# Side-chain swaps in a nanobody modelled against a phage tail terminator

The target was the tail terminator of an unclassified Caudoviricetes phage, possibly a single domain of it.

Target sequence: MAPRLKLQELLETILGSSEVYFQPGAQVTMDYPAIVYNVDGLDTEWADNLAYKQDVEYQVVVIHRDPDNEVWREVGRLPKSSLQRTQVVGNLNHYYFNISF

Starting nanobody, numbered sequentially along the chain: EVQLQASGGGLVQAGGSLRLSCAASGRTSDIRSTAWFRQAPGKEREFVTAILLSVDYISYTDSVKGRFTISRDNAKNTVYLEMNSLKPEDTAVYYCATLLSRKPGRLSTRETWEYWGQGTQVTVSS

Predicted starting complex, target first:
């Protein structure tokens, strides 16, 4: 299974629903809570001048009405995950993570 | 169709250890996740731990963190629960469960799980 699809499955599992969207277009209507994620970089490790390991860096945004939700905390506990910022838009809390995967 | 066999229960003193096994047969290559639940007398079946096999993501209920460890042996199609520092409150029938379909649902929710094994009794004495 492709690495992005493993990340997709993991995020769906943490969220407890299928409202996990990879790089959605403007036409996508979401139900909340939801997770939106985008490619935000590529991290390549080298050994002996060869690509040893490549991780894709994702921006992963947890969007949830309940400020006391456990979803953002569980995403924050993932390996190579770090919370970058938060924002409130309307009644929706947005938690922005950088995740290398 | 998947059949599950849970084993390894028994009687142990508080502070002791047990290792439970959940052996799977049938469509084992399609298993996405395996969980352990437990049911004490007079209580609802409650979530203990689960593993998402694609990435080895593991979730534990708070009361067992640091004491219980879930692991797997793919060659044997078996998932284990190592239980250390056992307490009388851990006394229960322990059930394993599997999920084969990609369906929305939290690992801690009983209804997420499609196939259930027969339970194995764990009794922890003071």
């Amino acid at each position: 299974m492709a690495p992005r699809l493993k990340l997709q499955e993991l995020l769906e599992t943490i969220l407890g629903s299928s409202e996990v969207y990879f790089q959605p277009g403007a036409q996508v209507t979401m139900d909340y809570p939801a997770i939106v994620y985008n490619v935000d970089g590529l991290d390549t490790e080298w050994a002996d001048n060869l690509a040893y390991k490549q991780d894709v860096e994702y921006q992963v945004v947890v969007i949830h009405r309940d400020p006391d939700n456990e979803v953002w905390r569980e995403v924050g506990r993932l390996p190579k995950s770090s919370l970058q910022r938060t924002q409130v838009v309307g009644n929706l809390n947005h938690y922005y993570f950088n995740i290398s995967f | 169709e998947v059949q599950l066999q849970a084993s390894g229960g028994g009687l142990v003193q508080a502070g002791g250890s047990l290792r439970l096994s959940c052996a799977a047969s049938g469509r084992t290559s399609d298993i996405r996740s395996t969980a352990w639940f437990r049911q004490a007398p007079g209580k609802e079946r409650e979530f203990v731990t689960a593993i998402l096999l694609s990435v080895d993501y593991i979730s534990y209920t708070d009361s067992v963190k640091g004491r219980f460890t879930i692991s797997r042996d793919n060659a044997k199609n078996t998932v284990y629960l190592e239980m250390n520092s056992l307490k009388p409150e851990d006394t229960a029938v322990y059930y394993c469960a599997t999920l084969l379909s990609r369906k929305p649902g939290r690992l801690s929710t009983r209804e997420t799980w499609e196939y259930w094994g027969q339970g194995t009794q764990v009794t922890v004495s003071s």

All structures and effects were computed, not measured, with each outcome drawn from a comparison of how predicted interfaces scored.

## Trial 1: S33→A

The CDR1 swap S33→A left computed binding essentially unchanged, and the starting design remained the incumbent. Neither serine nor alanine made lasting contact with the target, so the lost hydroxyl had no partner there. Elsewhere, binder R32 came to rest against target E9, while binder Y57 stopped packing against target E74.

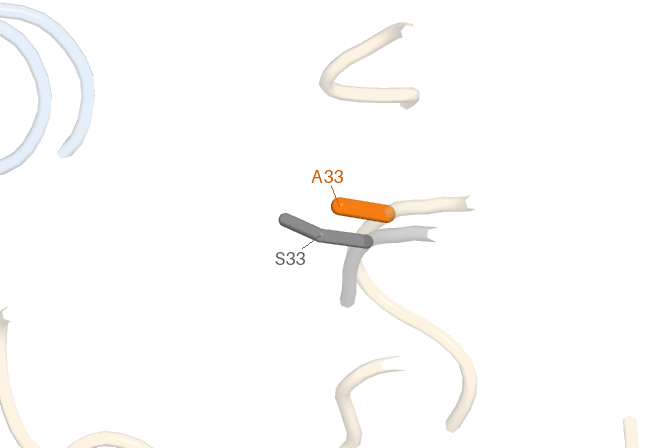
Close-up of S33→A, with the old side chain gray and the new one orange; target residues are blue in the close-ups, but none is near enough to be drawn here. Only one of the repeated predictions is pictured each time, with dashes for its possible hydrogen bonds; the discussion ignores those that don't recur across predictions.

## Trial 2: P104→L

With P104→L in CDR3, the nanobody was a far poorer predicted binder, and the swap was discarded. The proline had lain against S17 in a target loop, whereas the leucine variant could not be placed on the target with confidence. Proline is compact and restrains the backbone, so leucine may have loosened CDR3 or been too bulky for this spot.

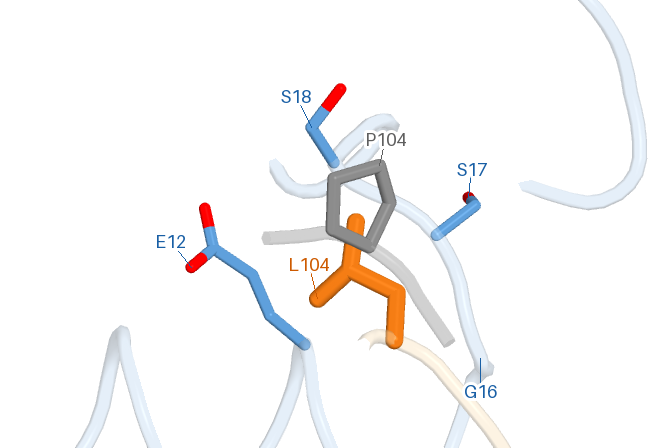
P104→L beside target E12, G16, S17 and S18.

## Trial 3: V55→E

Computed binding fell sharply with V55→E in CDR2, and the incumbent stood. Valine had nestled against K6 and L10 on a target helix, but with glutamate the model found no reliable binding arrangement. Although the lysine offered an opposite charge, a carboxylate was probably ill suited to a surface formed by leucine and the hydrocarbon stem of that lysine.

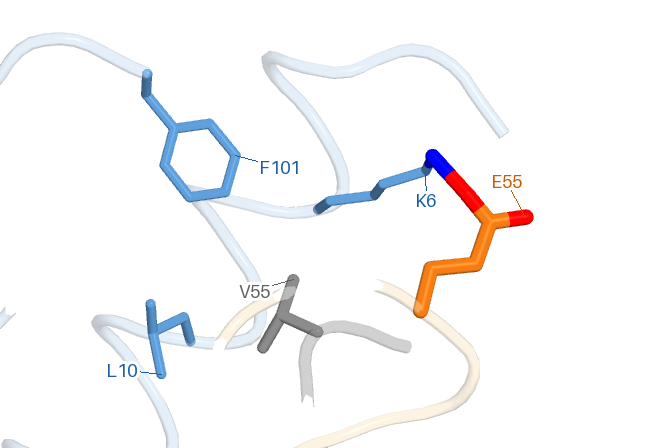
V55→E with target K6, L10 and F101.

## Trial 4: W113→F

The CDR3 swap W113→F gave a better predicted binder, which became the incumbent. Neither aromatic side chain stayed in touch with the target. However, binder R106 gained a hydrogen bond to the backbone of target I14 and a salt bridge with target E74, while binder Y57 ceased to pack against E74. The smaller ring may have acted indirectly, letting CDR3 settle so that R106 reached the target.

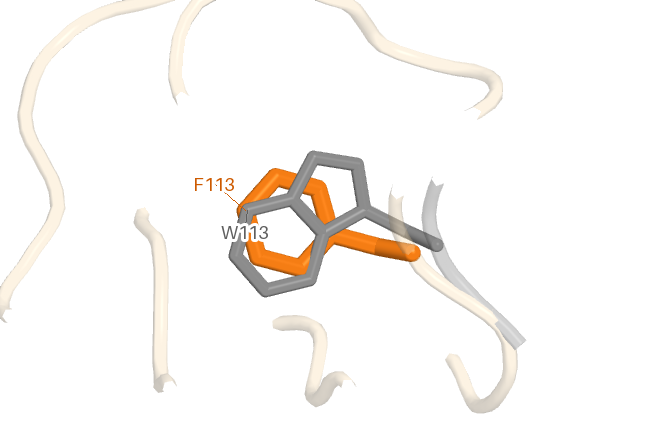
W113→F, with no target residue near enough to be shown.

## Trial 5: L52→I

By the model, L52→I in CDR2 made the nanobody much less likely to bind, and it was not kept. Leucine had fitted against E9, L10 and T13 of the target helix, and its replacement left no dependable model of the complex. Isoleucine has the same size and similar hydrophobicity but branches closer to the backbone, which suggested that this site depended on side-chain shape.

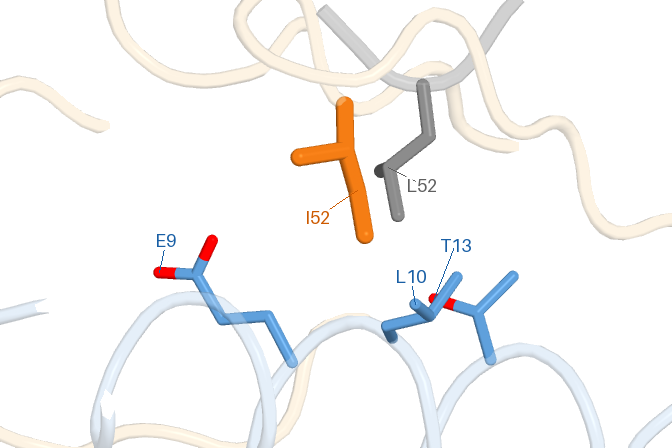
L52→I facing target E9, L10 and T13.

## Trial 6: R106→F

R106→F in CDR3 was about level with the incumbent by the score and was not adopted. The arginine's hydrogen bond to the target I14 backbone and its salt bridge with target E74 were both lost. Instead, phenylalanine lay against target L15 and G16, where the helix gives way to a loop, and binder Y57 resumed packing against E74. The added packing may have made up for the polar contacts.

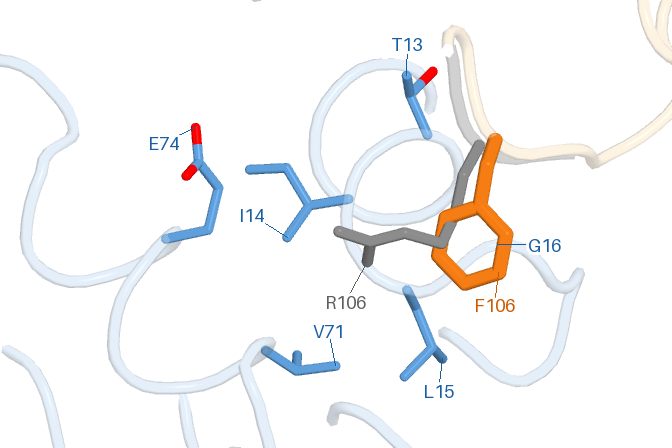
R106→F among target T13, I14, L15, G16, V71 and E74.

## Trial 7: G105→S

Computed binding hardly moved with G105→S in CDR3, so the incumbent was retained. Like glycine, serine only grazed target T13 and G16, and there was apparently room for a small side chain. Nearby, binder P104 gained contact with target E12, while binder R102 lost its salt bridge to that glutamate, an exchange that came with no clear net effect.

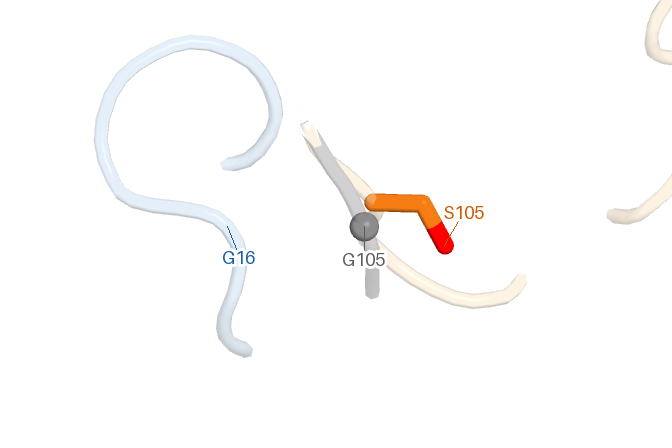
G105→S near target G16.

## Trial 8: L99→K

L99→K in CDR3 was superior by the score and joined F113 in the new incumbent. Neither leucine nor lysine engaged the target consistently. Binder P104 again gained contact with target E12 as binder R102 gave up its salt bridge. The same exchange had brought no benefit in trial 7, so the contacts did not explain the improvement. An effect on loop conformation, or of the added positive charge near an acidic target surface, was possible.

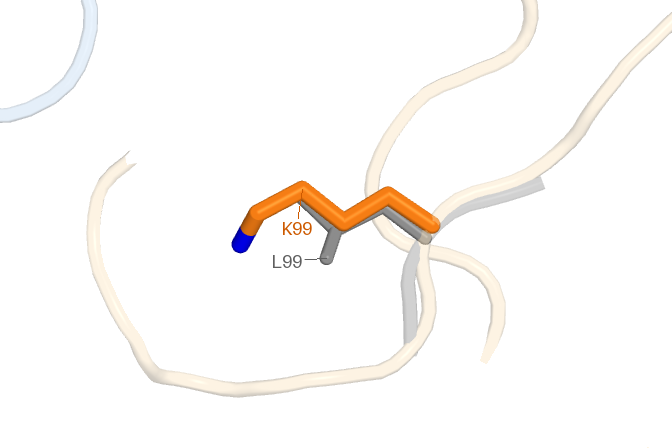
L99→K, with no target residue within drawing range.

## Trial 9: S54→P

The nanobody carrying S54→P in CDR2 was a poorer predicted binder and was set aside. Serine had formed a hydrogen bond with target E9. Proline, which cannot donate one, leaned against target M1 and K6 instead. Binder L52 also lost contact with E9, and binder V55 with target L10. The new packing apparently did not offset the missing bond and the looser fit of neighboring residues.

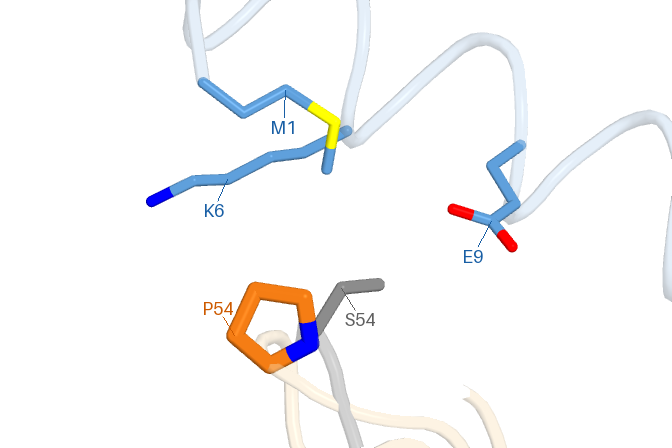
S54→P with target M1, K6 and E9.

## Trial 10: G105→R

Computed binding went down with G105→R in CDR3, and the swap was dropped. Despite its length, arginine merely skimmed target T13 and G16, as glycine had, while neighboring binder R106 lost the contact it had by then made with G16. Since serine had been tolerated here, a large, charged side chain may have disturbed the loop without offering anything in return.

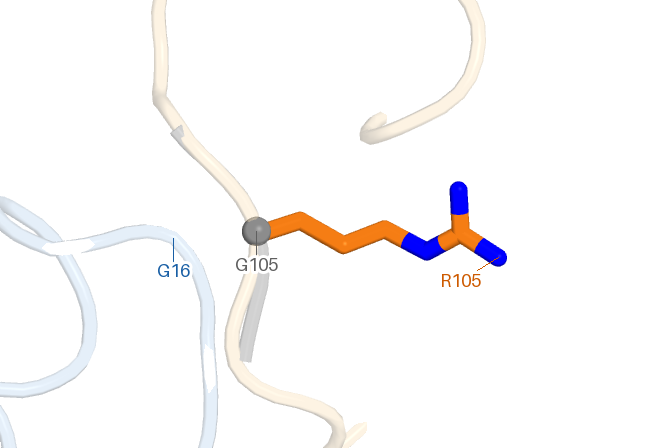
G105→R next to target G16.

## Trial 11: S54→G

S54→G in CDR2 was inferior by the score, leaving the incumbent in place. The hydrogen bond to target E9 disappeared, and glycine made only glancing contact with target K6. Proline and glycine have opposite effects on backbone flexibility, yet both lowered predicted binding. Their shared lack of the serine hydroxyl was the simplest explanation.

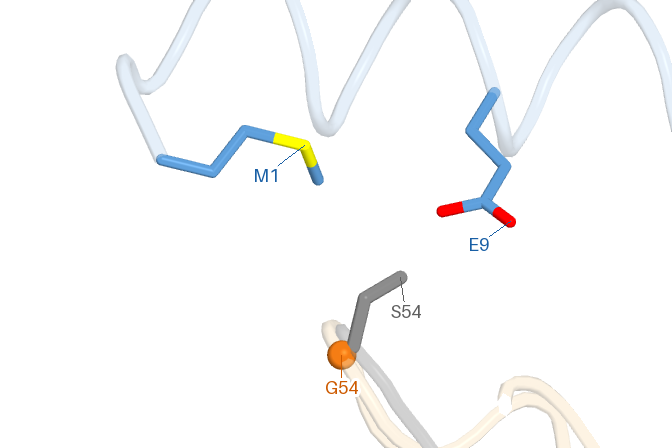
S54→G with target M1 and E9.

## Trial 12: R106→Q

With R106→Q in CDR3, the nanobody was about as likely to bind as before, by the model, and arginine was retained. Glutamine kept the hydrogen bond to the target I14 backbone and the contact with G16, and it also reached L15. The salt bridge with target E74 was lost, and binder Y57 again packed against that residue. Together with the phenylalanine result, this suggested that the salt bridge was replaceable when other contacts formed at the end of the helix.

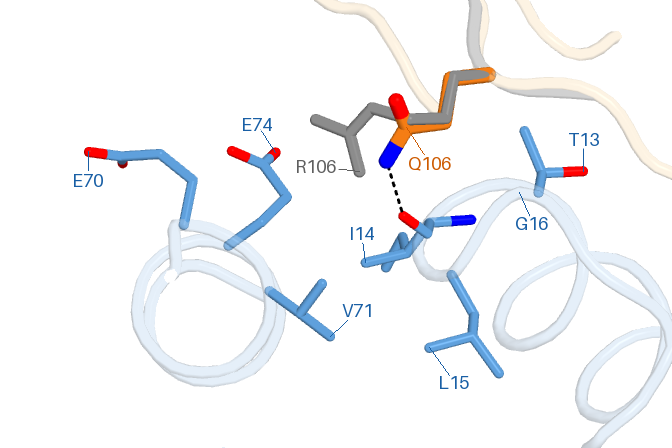
R106→Q surrounded by target residues including I14, L15, G16 and E74.

## Trial 13: Y57→F

The CDR2 swap Y57→F made no appreciable difference to computed binding and was not carried forward. Tyrosine had rested on target L10, I14 and L78 while forming a hydrogen bond with target E74. Phenylalanine preserved the hydrophobic contacts and lost only the bond. The hydroxyl thus seemed to contribute little, perhaps because water can satisfy such polar groups about equally well.

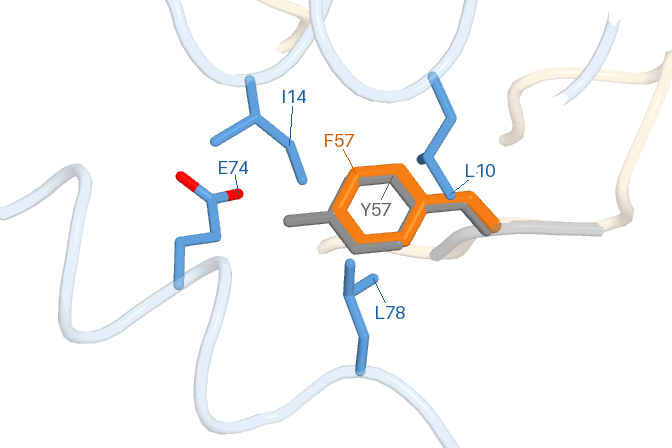
Y57→F against target L10, I14, E74 and L78.

## Trial 14: R32→Y

R32→Y in CDR1 produced a much poorer predicted binder and was rejected. Arginine had formed a salt bridge with target E9, whereas tyrosine simply lay against that side chain. A neutral ring cannot balance a carboxylate, so the loss of charge pairing probably accounted for the drop. Unlike the salt bridges to target E12 and E74, this one appeared hard to do without.

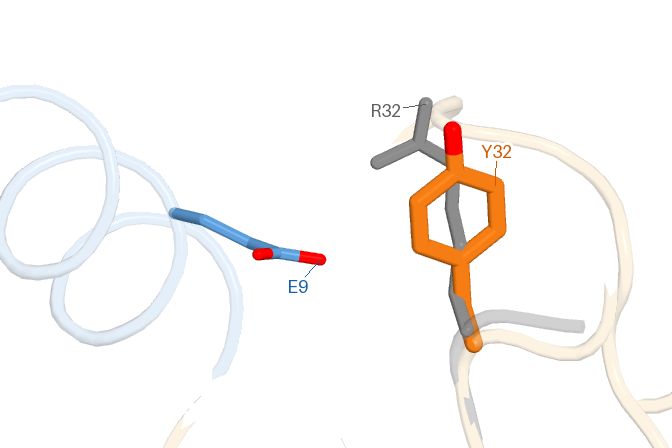
R32→Y opposite target E9.

## Trial 15: Y57→S

Computed binding dropped steeply with Y57→S in CDR2, and tyrosine stayed. The original residue had covered target L10, I14 and L78 and bonded to E74, but the serine variant yielded no trustworthy placement on the target. Serine has a hydroxyl but is too short and polar to cover that hydrophobic patch. Given that phenylalanine had been tolerated, the ring was most likely the part that mattered.

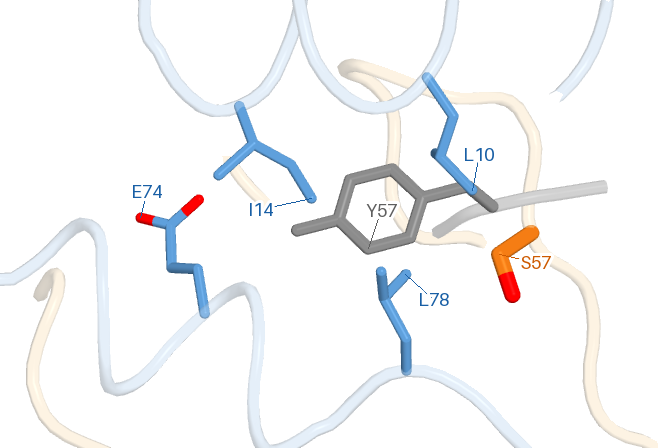
Y57→S with target L10, I14, E74 and L78.

## Trial 16: L52→A

The CDR2 swap L52→A was far inferior by the score and did not displace the incumbent. Where leucine had sat against target E9, L10 and T13, alanine only brushed T13. Binder V55 gained contact with E9, and binder K65 came close to target R77, a potentially repulsive pairing of positive charges. Alanine probably left the site underfilled, and the isoleucine result implied that volume alone would not suffice without leucine's shape.

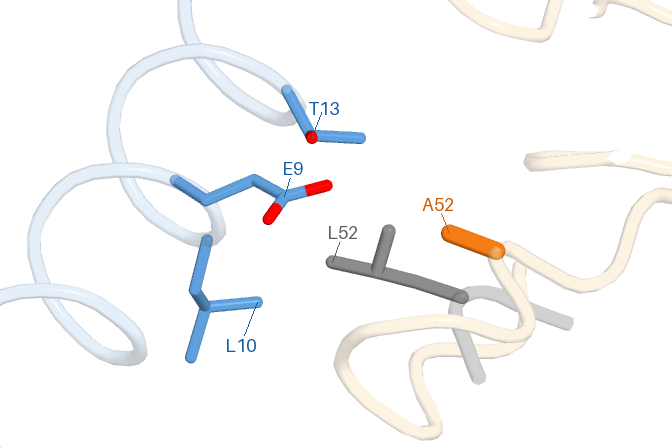
L52→A facing target E9, L10 and T13.

## The final design

The best design overall was the incumbent from trial 8, which carried W113→F and L99→K. It was a far better predicted binder than the starting nanobody, and its interface was modelled with confidence.

Final sequence: EVQLQASGGGLVQAGGSLRLSCAASGRTSDIRSTAWFRQAPGKEREFVTAILLSVDYISYTDSVKGRFTISRDNAKNTVYLEMNSLKPEDTAVYYCATKLSRKPGRLSTRETFEYWGQGTQVTVSS

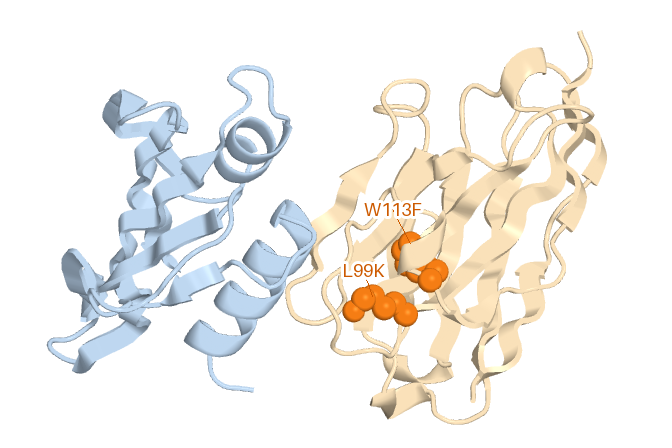
The whole final complex, with the target pale blue, the binder pale orange and the side chains that differ from the start shown as orange spheres.

## What the predictions favor against this target

The predictions favored hydrophobic packing by CDR2 along the target helix bearing K6, L10, T13 and I14, extending to L78. Binder position 52 needed leucine, with neither isoleucine nor alanine serving. Position 55 preferred nonpolar valine to glutamate, and position 57 called for an aromatic ring, with or without a hydroxyl.

Target E9 was the main polar anchor, best met by a positive charge at binder position 32 and a hydrogen-bond donor at position 54. The polar bonds to target E12 and E74 appeared dispensable.

In CDR3, the model favored proline at position 104, against target E12, S17 and S18, and a small residue at 105. Position 106 accepted arginine, glutamine or phenylalanine. Binder L107 contacted target T13 but was never varied. Both predicted gains came from CDR3 residues without lasting target contact, F113 and K99, possibly through their influence on the loop.

By these predictions, a design should avoid reshaping or shrinking the hydrophobic core of CDR2, placing an acid beside target L10, removing either polar partner of target E9, or putting bulky side chains at binder positions 104 and 105.